A helical methionine, flanked by aromatic side chains and a run of polar residues, lay in the middle of the site examined on the target, a SinR family protein from Vibrio (possibly a single domain of it).

Target sequence: MAVYCVSYDLNSPGQKYEKVHEVLKNFSKWYHIMDSTWLISTHYNAIQIRDMISPYLDESDKMFVSRVNEYSGWLTADEWAWLSENV

Starting nanobody sequence: EVQLLESGGGEVQPGGSLRLSCAASGFTFSDSVMSWYRQAPGKQREWVSTIGPEGMTNYAESVKGRFTISRDNAKNTLYLQMSSLRAEDTAVYYCAKLGSSPGLSPSLSGYYWGQGTLVTVKP

Structure prediction before any mutation:
């Protein structure tokens, strides 16, 4: 298990947000931490996460998946608790 | 070399069922996210379903509840069980995987494709 940060920038978003959100919620542990940023805890690696989401994206969109090792920020107590439990 | 070979297509009556198979080689199948796409005559290739290495699945709305994607990692084989088939399901079905490079963009040009297997639902 590792924690990944998934961030995206969707052009012509329409139904794409709903579809991307559906995939991200299929992971057993997730936190929608910012509008276009999710944390997920999974056995999948970054390439596998990309490949689960890519069917909903087109060449105008961006998506970045990174593994969370060291982290810091300005977050709520609930967000810190989630990170502490899963990272 | 990545190789994907689809089989199991054929003609079927409306409401009928078919099971498609895709034999995979040249990569670690058990670690790969696998997809089915389809292309009807004169139309763009469209996504049908995706399955992750540990079995997480997603479906296009048009097939949800009628099609089931599955995999057998011991046999390096991807499956699509199709039921309640309709005329609009007539298409060439392609087994697909996205390339292993971390730097790919989400486009159809980044996929490896099989040759396809034709499914025809009779009028």
């Amino acid at each position: 298990m590792a924690v990944y940060c998934v961030s995206y920038d969707l052009n012509s978003p329409g139904q794409k947000y709903e579809k991307v959100h559906e995939v991200l919620k299929n992971f057993s542990k997730w936190y929608h931490i910012m509008d276009s940023t999710w944390l997920i805890s999974t056995h999948y690696n970054a390439i596998q996460i990309r490949d689960m989401i890519s069917p909903y994206l087109d060449e105008s969109d961006k998506m970045f998946v990174s593994r969370v090792n060291e982290y810091s920020g300005w977050l709520t107590a609930d967000e810190w608790a989630w990170l502490s439990e899963n990272v | 070399e990545v190789q994907l070979l689809e089989s199991g297509g054929g003609e079927v009556q409306p409401g009928g069922s078919l099971r498609l198979s895709c034999a995979a080689s040249g990569f670690t199948f058990s670690d790969s996210v696998m997809s089915w796409y389809r292309q009807a005559p004169g139309k763009q290739r469209e996504w049908v379903s995706t399955i992750g290495p540990e079995g997480m699945t997603n479906y296009a709305e048009s097939v949800k509840g009628r099609f089931t994607i599955s995999r057998d990692n011991a046999k390096n084989t991807l499956y699509l069980q199709m039921s309640s088939l309709r005329a609009e399901d007539t298409a060439v079905y392609y087994c697909a995987k996205l390339g292993s490079s971390p730097g790919l963009s989400p486009s159809l040009s980044g996929y490896y494709w099989g040759q396809g297997t034709l499914v025809t639902v009779k009028p």

All structures and outcomes here were computed, and no affinity was measured. Numbering is sequential along each chain and follows no antibody scheme.

In the starting model, that methionine, target M52, touched binder V33, T50 and M56. The binder's CDR1 and CDR3 made backbone hydrogen bonds to target Q48 and R50, respectively, while its framework residue W47 rested on target P55 and Y56. Each trial made replacements in the working design, the best nanobody up to that point.

In trial 1, N58→I was predicted to improve binding and was kept. The CDR2 asparagine had hydrogen-bonded to target N26, whereas isoleucine lay against target V23, M52 and Y56. Covering this nonpolar patch was probably worth more than the lost bond. A salt bridge also appeared between binder E61 and target K19.

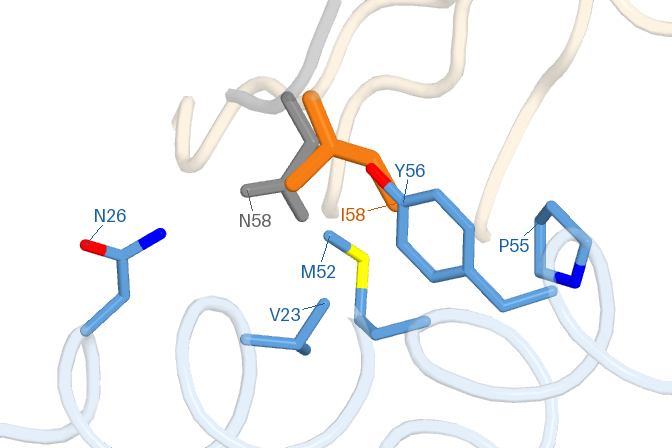
N58→I, with the old side chain gray, the new one orange, and target V23, N26, M52, P55 and Y56 blue. These views use one predicted model apiece and draw its polar contacts as dashes; the text counts only contacts that most of the models share.

Trial 2, D31→E/G99→P, was favored by the calculation, and both replacements entered the working design. The backbone hydrogen bonds from these positions to target Q48 and R50 persisted, so the contacts did not explain the gain. Proline may have stiffened CDR3, but neither replacement was tested alone.

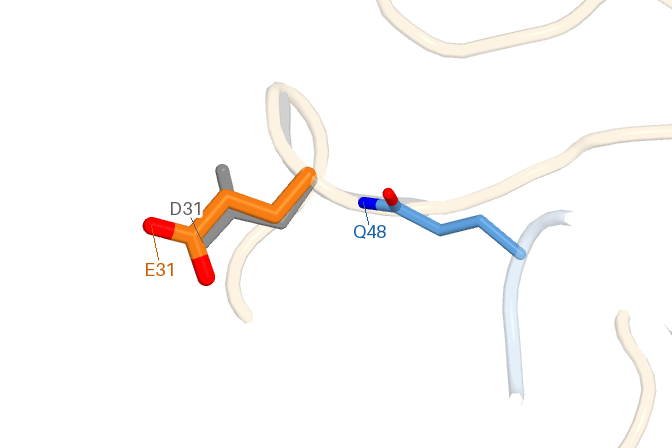
D31→E beside target Q48.

V33→T, in trial 3, was predicted to impair binding. Valine had touched target Q48, D51 and M52; threonine kept only D51, adding a hydrogen bond to it. Binder E31, T50 and P53 also lost contacts with target Q48, M52 and Y44, respectively. A hydroxyl apparently made a poor substitute for a methyl group here.

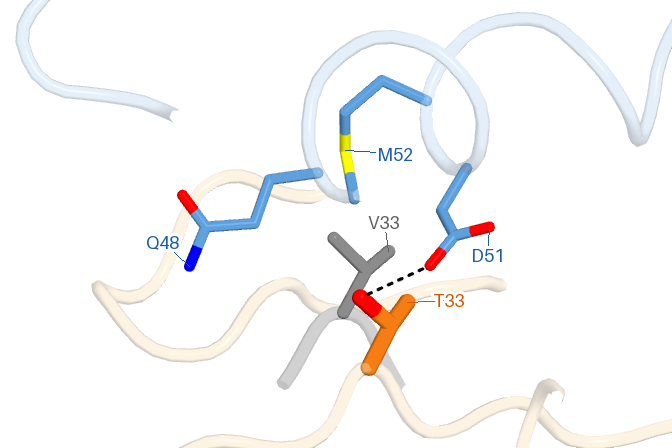
V33→T among target Q48, D51 and M52.

The calculation strongly disfavored G52→W in trial 4. This CDR2 glycine had only grazed target Y44 and M52, and with tryptophan the nanobody could not be placed reliably. The loop probably ran too close to the target to admit a large ring.

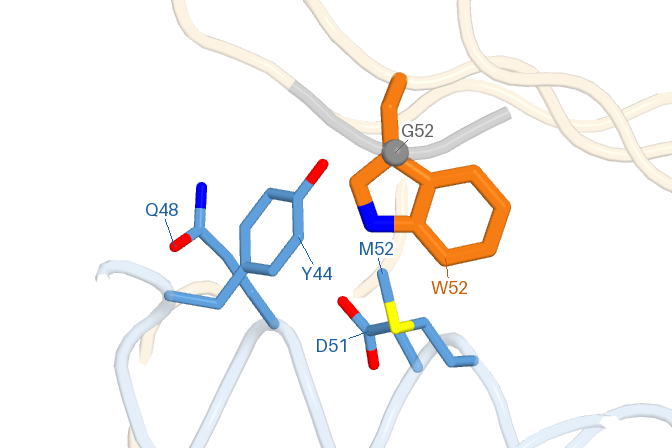
G52→W with target Y44, Q48, D51 and M52.

Trial 5 combined G52→K/P53→R/I58→F/S101→V and was predicted to bind much more weakly. No dependable arrangement emerged. Three replacements enlarged CDR2 residues that had faced target V23, Y44, M52 and their neighbors, so crowding was plausible, although no single one could be blamed.

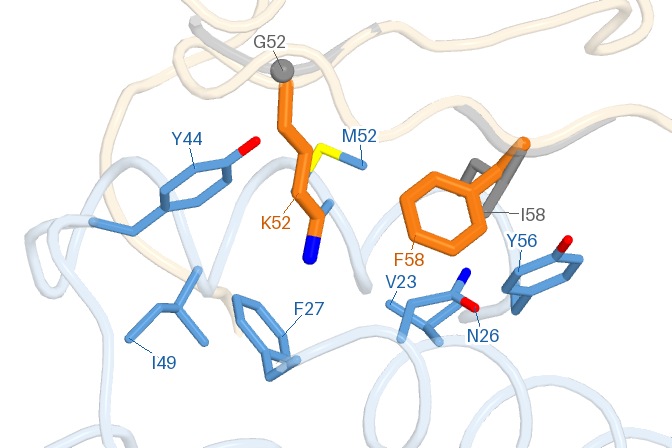
I58→F and G52→K, laid onto the earlier design's pose, near target V23, F27, Y44, M52 and Y56.

In trial 6, P106→N was predicted to be harmful. The CDR3 proline had brushed target D58, E59 and D61, and asparagine formed hydrogen bonds to the backbone of the latter two. However, binder E54 left target Y44 and binder P102 left target I47, suggesting that the new bonds came at the expense of packing elsewhere.

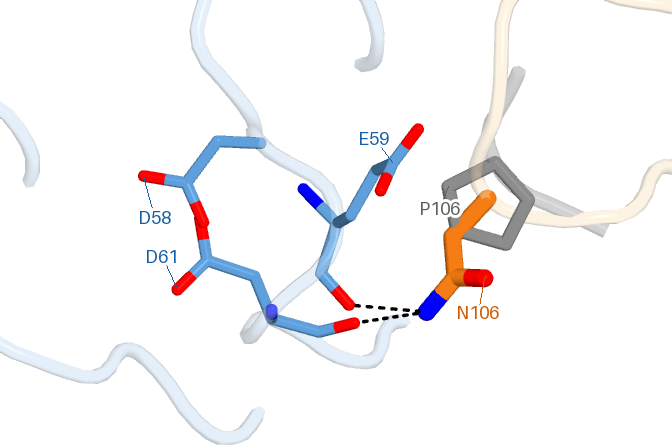
P106→N beside target D58, E59 and D61.

T50→Y/M56→I/I58→Q/L98→V was heavily disfavored by the calculation in trial 7. The first three positions had all leaned on target M52, and the fourth on target D51. Reshaping so much of the methionine's cover may have spoiled the fit, but the model was too uncertain to show how.

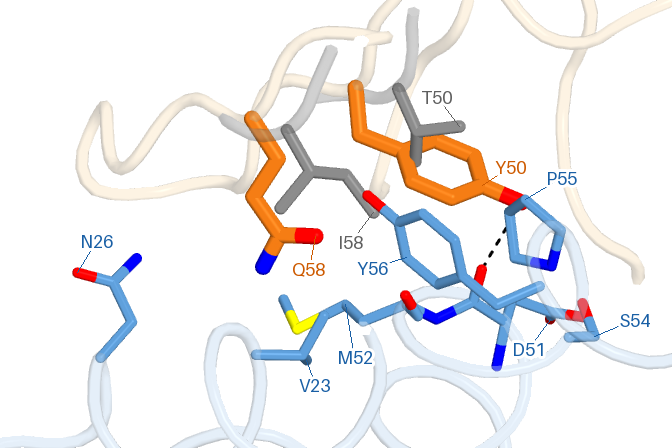
I58→Q and T50→Y near target V23, D51, M52, P55 and Y56.

Trial 8, G52→T/L104→G, was predicted to impair binding severely and gave no trustworthy complex. It added a branched side chain near target Y44 and M52 while removing the leucine that had rested on target R50. Either could have contributed, though trial 4 cast suspicion on losing the glycine.

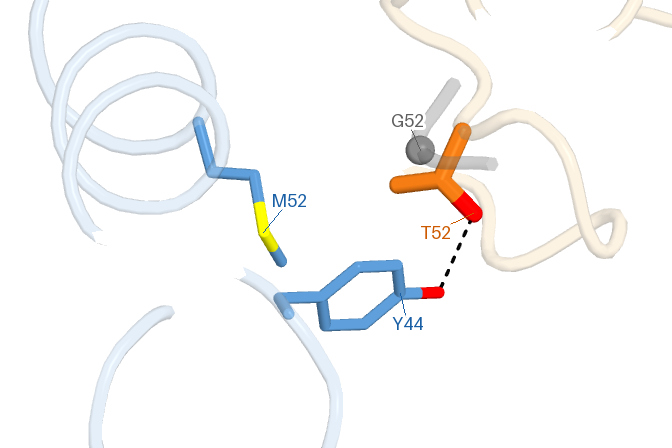
G52→T facing target Y44 and M52.

E31→D/S32→Y/G103→F/L104→V, in trial 9, was predicted to be harmless but no better, and was not kept. Aspartate preserved the backbone hydrogen bond to target Q48, and valine still lay against target R50. The tyrosine only skimmed target Q48 and the phenylalanine found no steady partner, which may explain why two added rings achieved little.

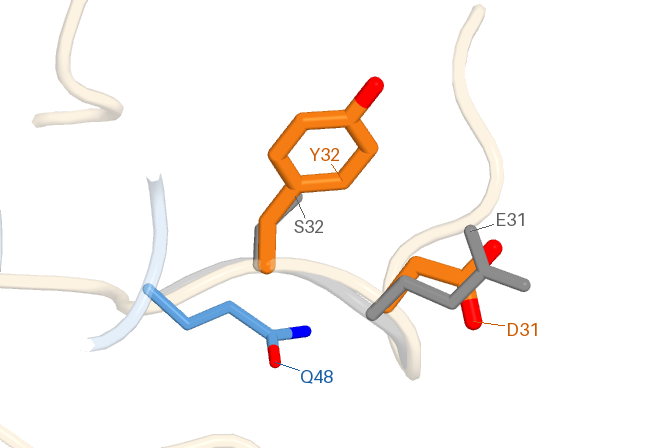
E31→D and S32→Y next to target Q48.

With G55→W/M56→F in trial 10, the nanobody was predicted to bind more weakly. Tryptophan hardly reached target Y44, like the glycine before it. Binder M56 had spanned target N26, F27 and M52, whereas phenylalanine met V23 and M52. Binder T50 and I58 lost their packing against target M52, and binder E54 against target Y44. The flexible methionine perhaps fitted better than a rigid ring, though its effect was not isolated.

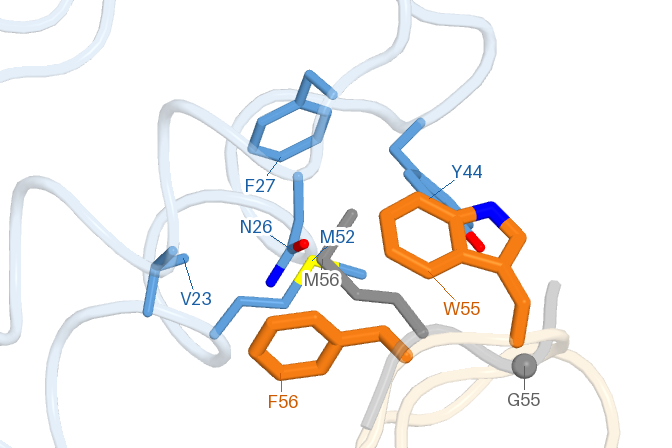
M56→F and G55→W with target V23, N26, F27, Y44 and M52.

Trial 11 introduced I51→A/G52→D, which the calculation strongly disfavored. Both original residues had made only glancing contact with target M52, and the variant had no reliable placement. Aspartate may have buried a charge, while alanine may have removed support from beneath CDR2.

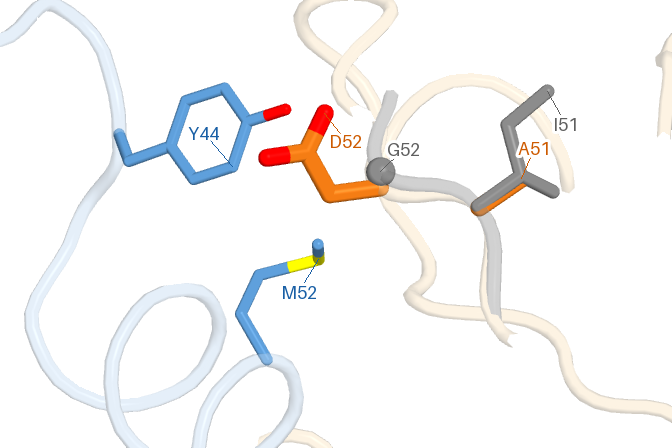
G52→D and I51→A, laid onto the earlier design's pose, beside target Y44 and M52.

In trial 12, E54→Q/L98→G/L104→A/G110→R was predicted to be helpful, and all four replacements joined the working design. Glutamine lay on target Y44 as glutamate had. The glycine and alanine retained only light contact around target R50 and D51, and arginine had no steady partner, but binder Y111 gained a hydrogen bond to target S54. Trimming the leucines may have let CDR3 settle differently; the credit belonged to the set.

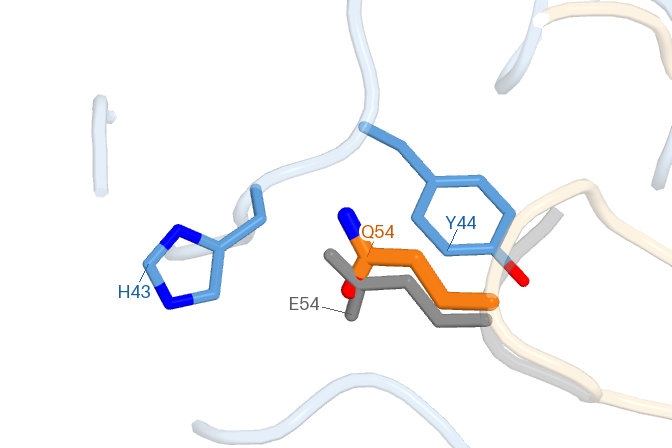
E54→Q near target H43 and Y44.

V33→A/S100→T was disfavored by the calculation in trial 13. Alanine scarcely reached target D51 and M52, where valine had fitted against both and Q48, while binder position 100 remained at the fringe of target I47. Lost packing at binder position 33 seemed the likelier cause, in line with trial 3.

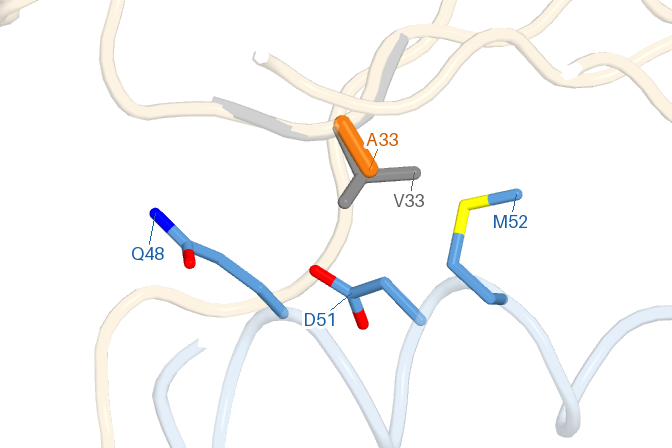
V33→A with target Q48, D51 and M52.

Trial 14, T50→Y/I51→Y/P53→W/S107→N, was predicted to be very harmful, and its geometry was uncertain. Three aromatic rings entered a stretch that had faced target Y44, Q48 and M52, possibly overfilling it. The serine that by then hydrogen-bonded to target E59 was replaced as well.

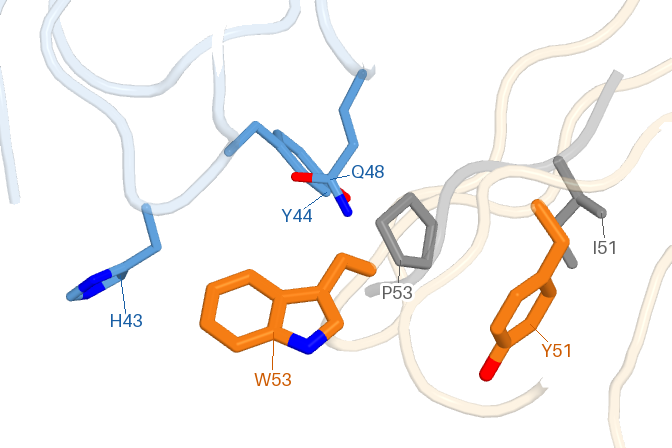
P53→W and I51→Y near target H43, Y44 and Q48.

The I58→V/P102→V variant of trial 15 was predicted to bind more weakly. Binder V102 kept the proline's contact with target I47, but binder V58 only brushed the patch of target V23, M52 and Y56 that isoleucine had covered. Being nonpolar was apparently insufficient without the reach of the extra carbon.

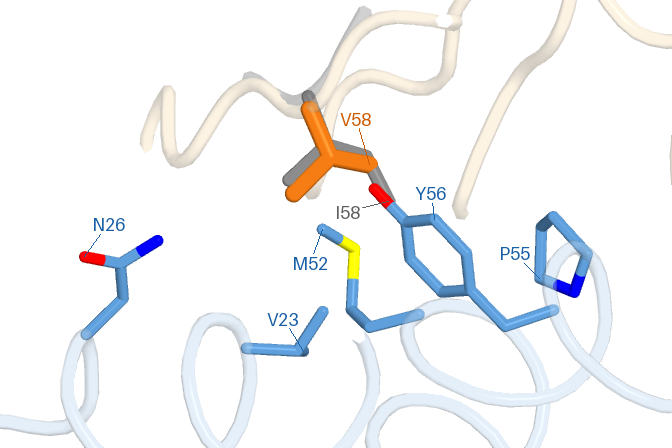
I58→V opposite target V23, N26, M52, P55 and Y56.

In trial 16, G52→Y/Y111→Q was predicted to impair binding greatly, and no credible complex resulted. The pair put a ring in the close approach to target Y44 and M52 and removed the tyrosine bonded to target S54, so both CDR2 and CDR3 may have suffered.

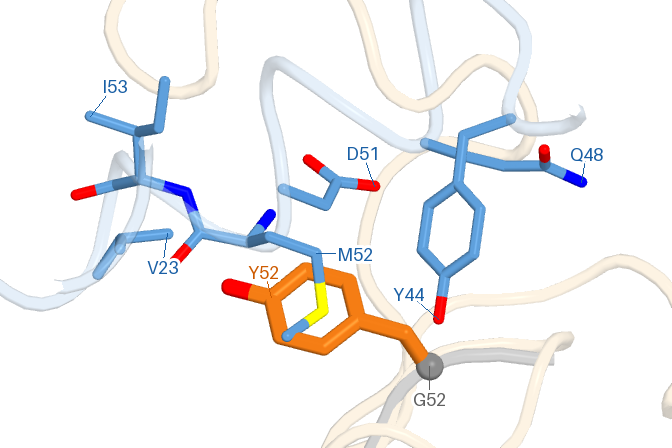
G52→Y, laid onto the earlier design's pose, among target V23, Y44, Q48, D51, M52 and I53.

The calculation strongly disfavored Q54→E/I58→D in trial 17. Glutamate, present in earlier working designs, still rested on target Y44. Aspartate traded the isoleucine's packing against target V23, M52 and Y56 for a hydrogen bond to that tyrosine. A charge on this nonpolar patch was probably the larger cost.

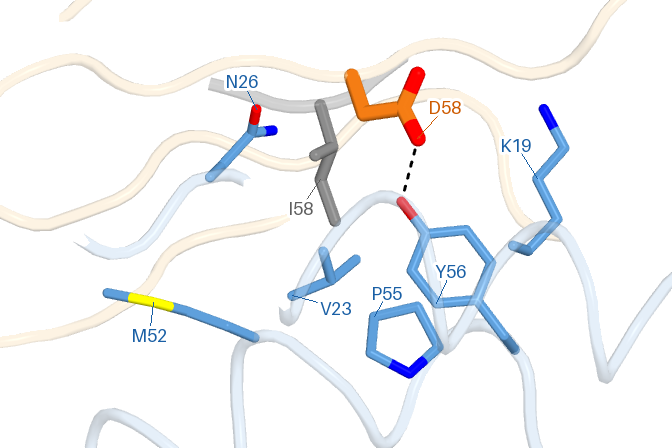
I58→D with target K19, V23, N26, M52, P55 and Y56.

Trial 18, G52→L/I58→Q, was predicted to bind far more weakly. Leucine did press against target Y44 and M52, and glutamine exchanged the isoleucine's packing for a hydrogen bond to the target M52 backbone. Yet binder V33 and T50 lost target M52, and binder P53 lost target Q48, as though the leucine had wedged the surfaces apart.

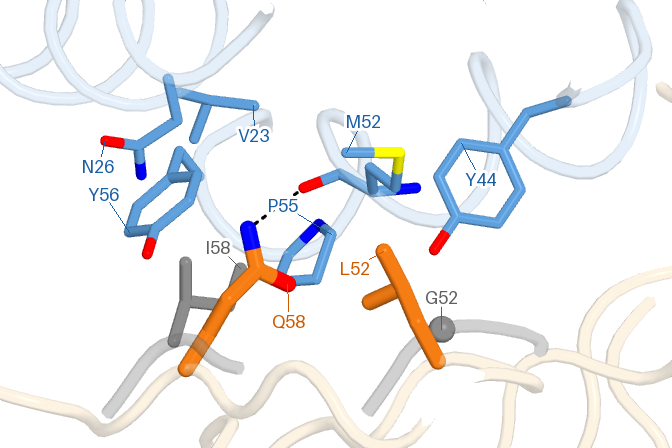
I58→Q and G52→L near target V23, Y44, M52 and Y56.

The best design overall was that of trial 12, carrying D31→E/E54→Q/N58→I/L98→G/G99→P/L104→A/G110→R. It was predicted to bind far more tightly than the starting nanobody, and its interface was modelled with confidence.

Final sequence: EVQLLESGGGEVQPGGSLRLSCAASGFTFSESVMSWYRQAPGKQREWVSTIGPQGMTIYAESVKGRFTISRDNAKNTLYLQMSSLRAEDTAVYYCAKGPSSPGASPSLSRYYWGQGTLVTVKP

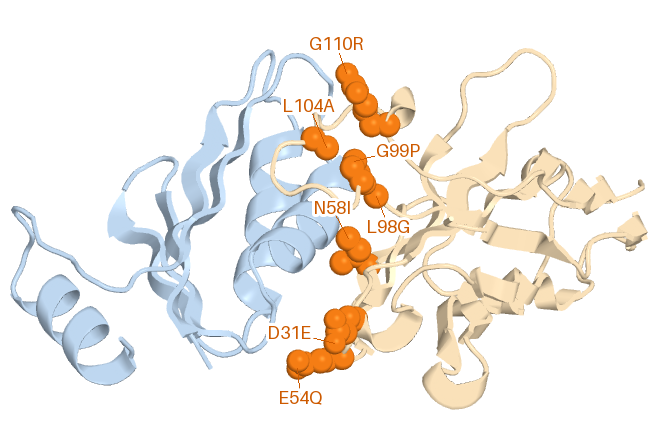
The whole final complex, with the target pale blue, the binder pale orange and side chains that differ from the start as orange spheres.

Taken together, the predictions favored a closely fitted, largely nonpolar cover over target M52, supplied by binder V33, T50, M56 and I58. Valine suited binder position 33 and isoleucine position 58, the two choices supported by single replacements. At the edges, binder W47 lay on target P55 and Y56, binder P53 and Q54 on target Y44, and binder P102 on target I47. The polar rim took backbone hydrogen bonds from binder E31 to target Q48 and from binder P99 and S101 to target R50, while binder S107 and Y111 hydrogen-bonded to target E59 and S54.

The predictions also favored keeping glycine at binder position 52: every variant with a side chain there fared far worse, although only tryptophan was tried alone. Binder positions 31 and 104 were more tolerant. Designs favored by the calculation avoided extra aromatic bulk in CDR2, shorter or polar side chains at binder positions 33 and 58, and hydrogen bonds that displaced the packing around target Y44 and M52.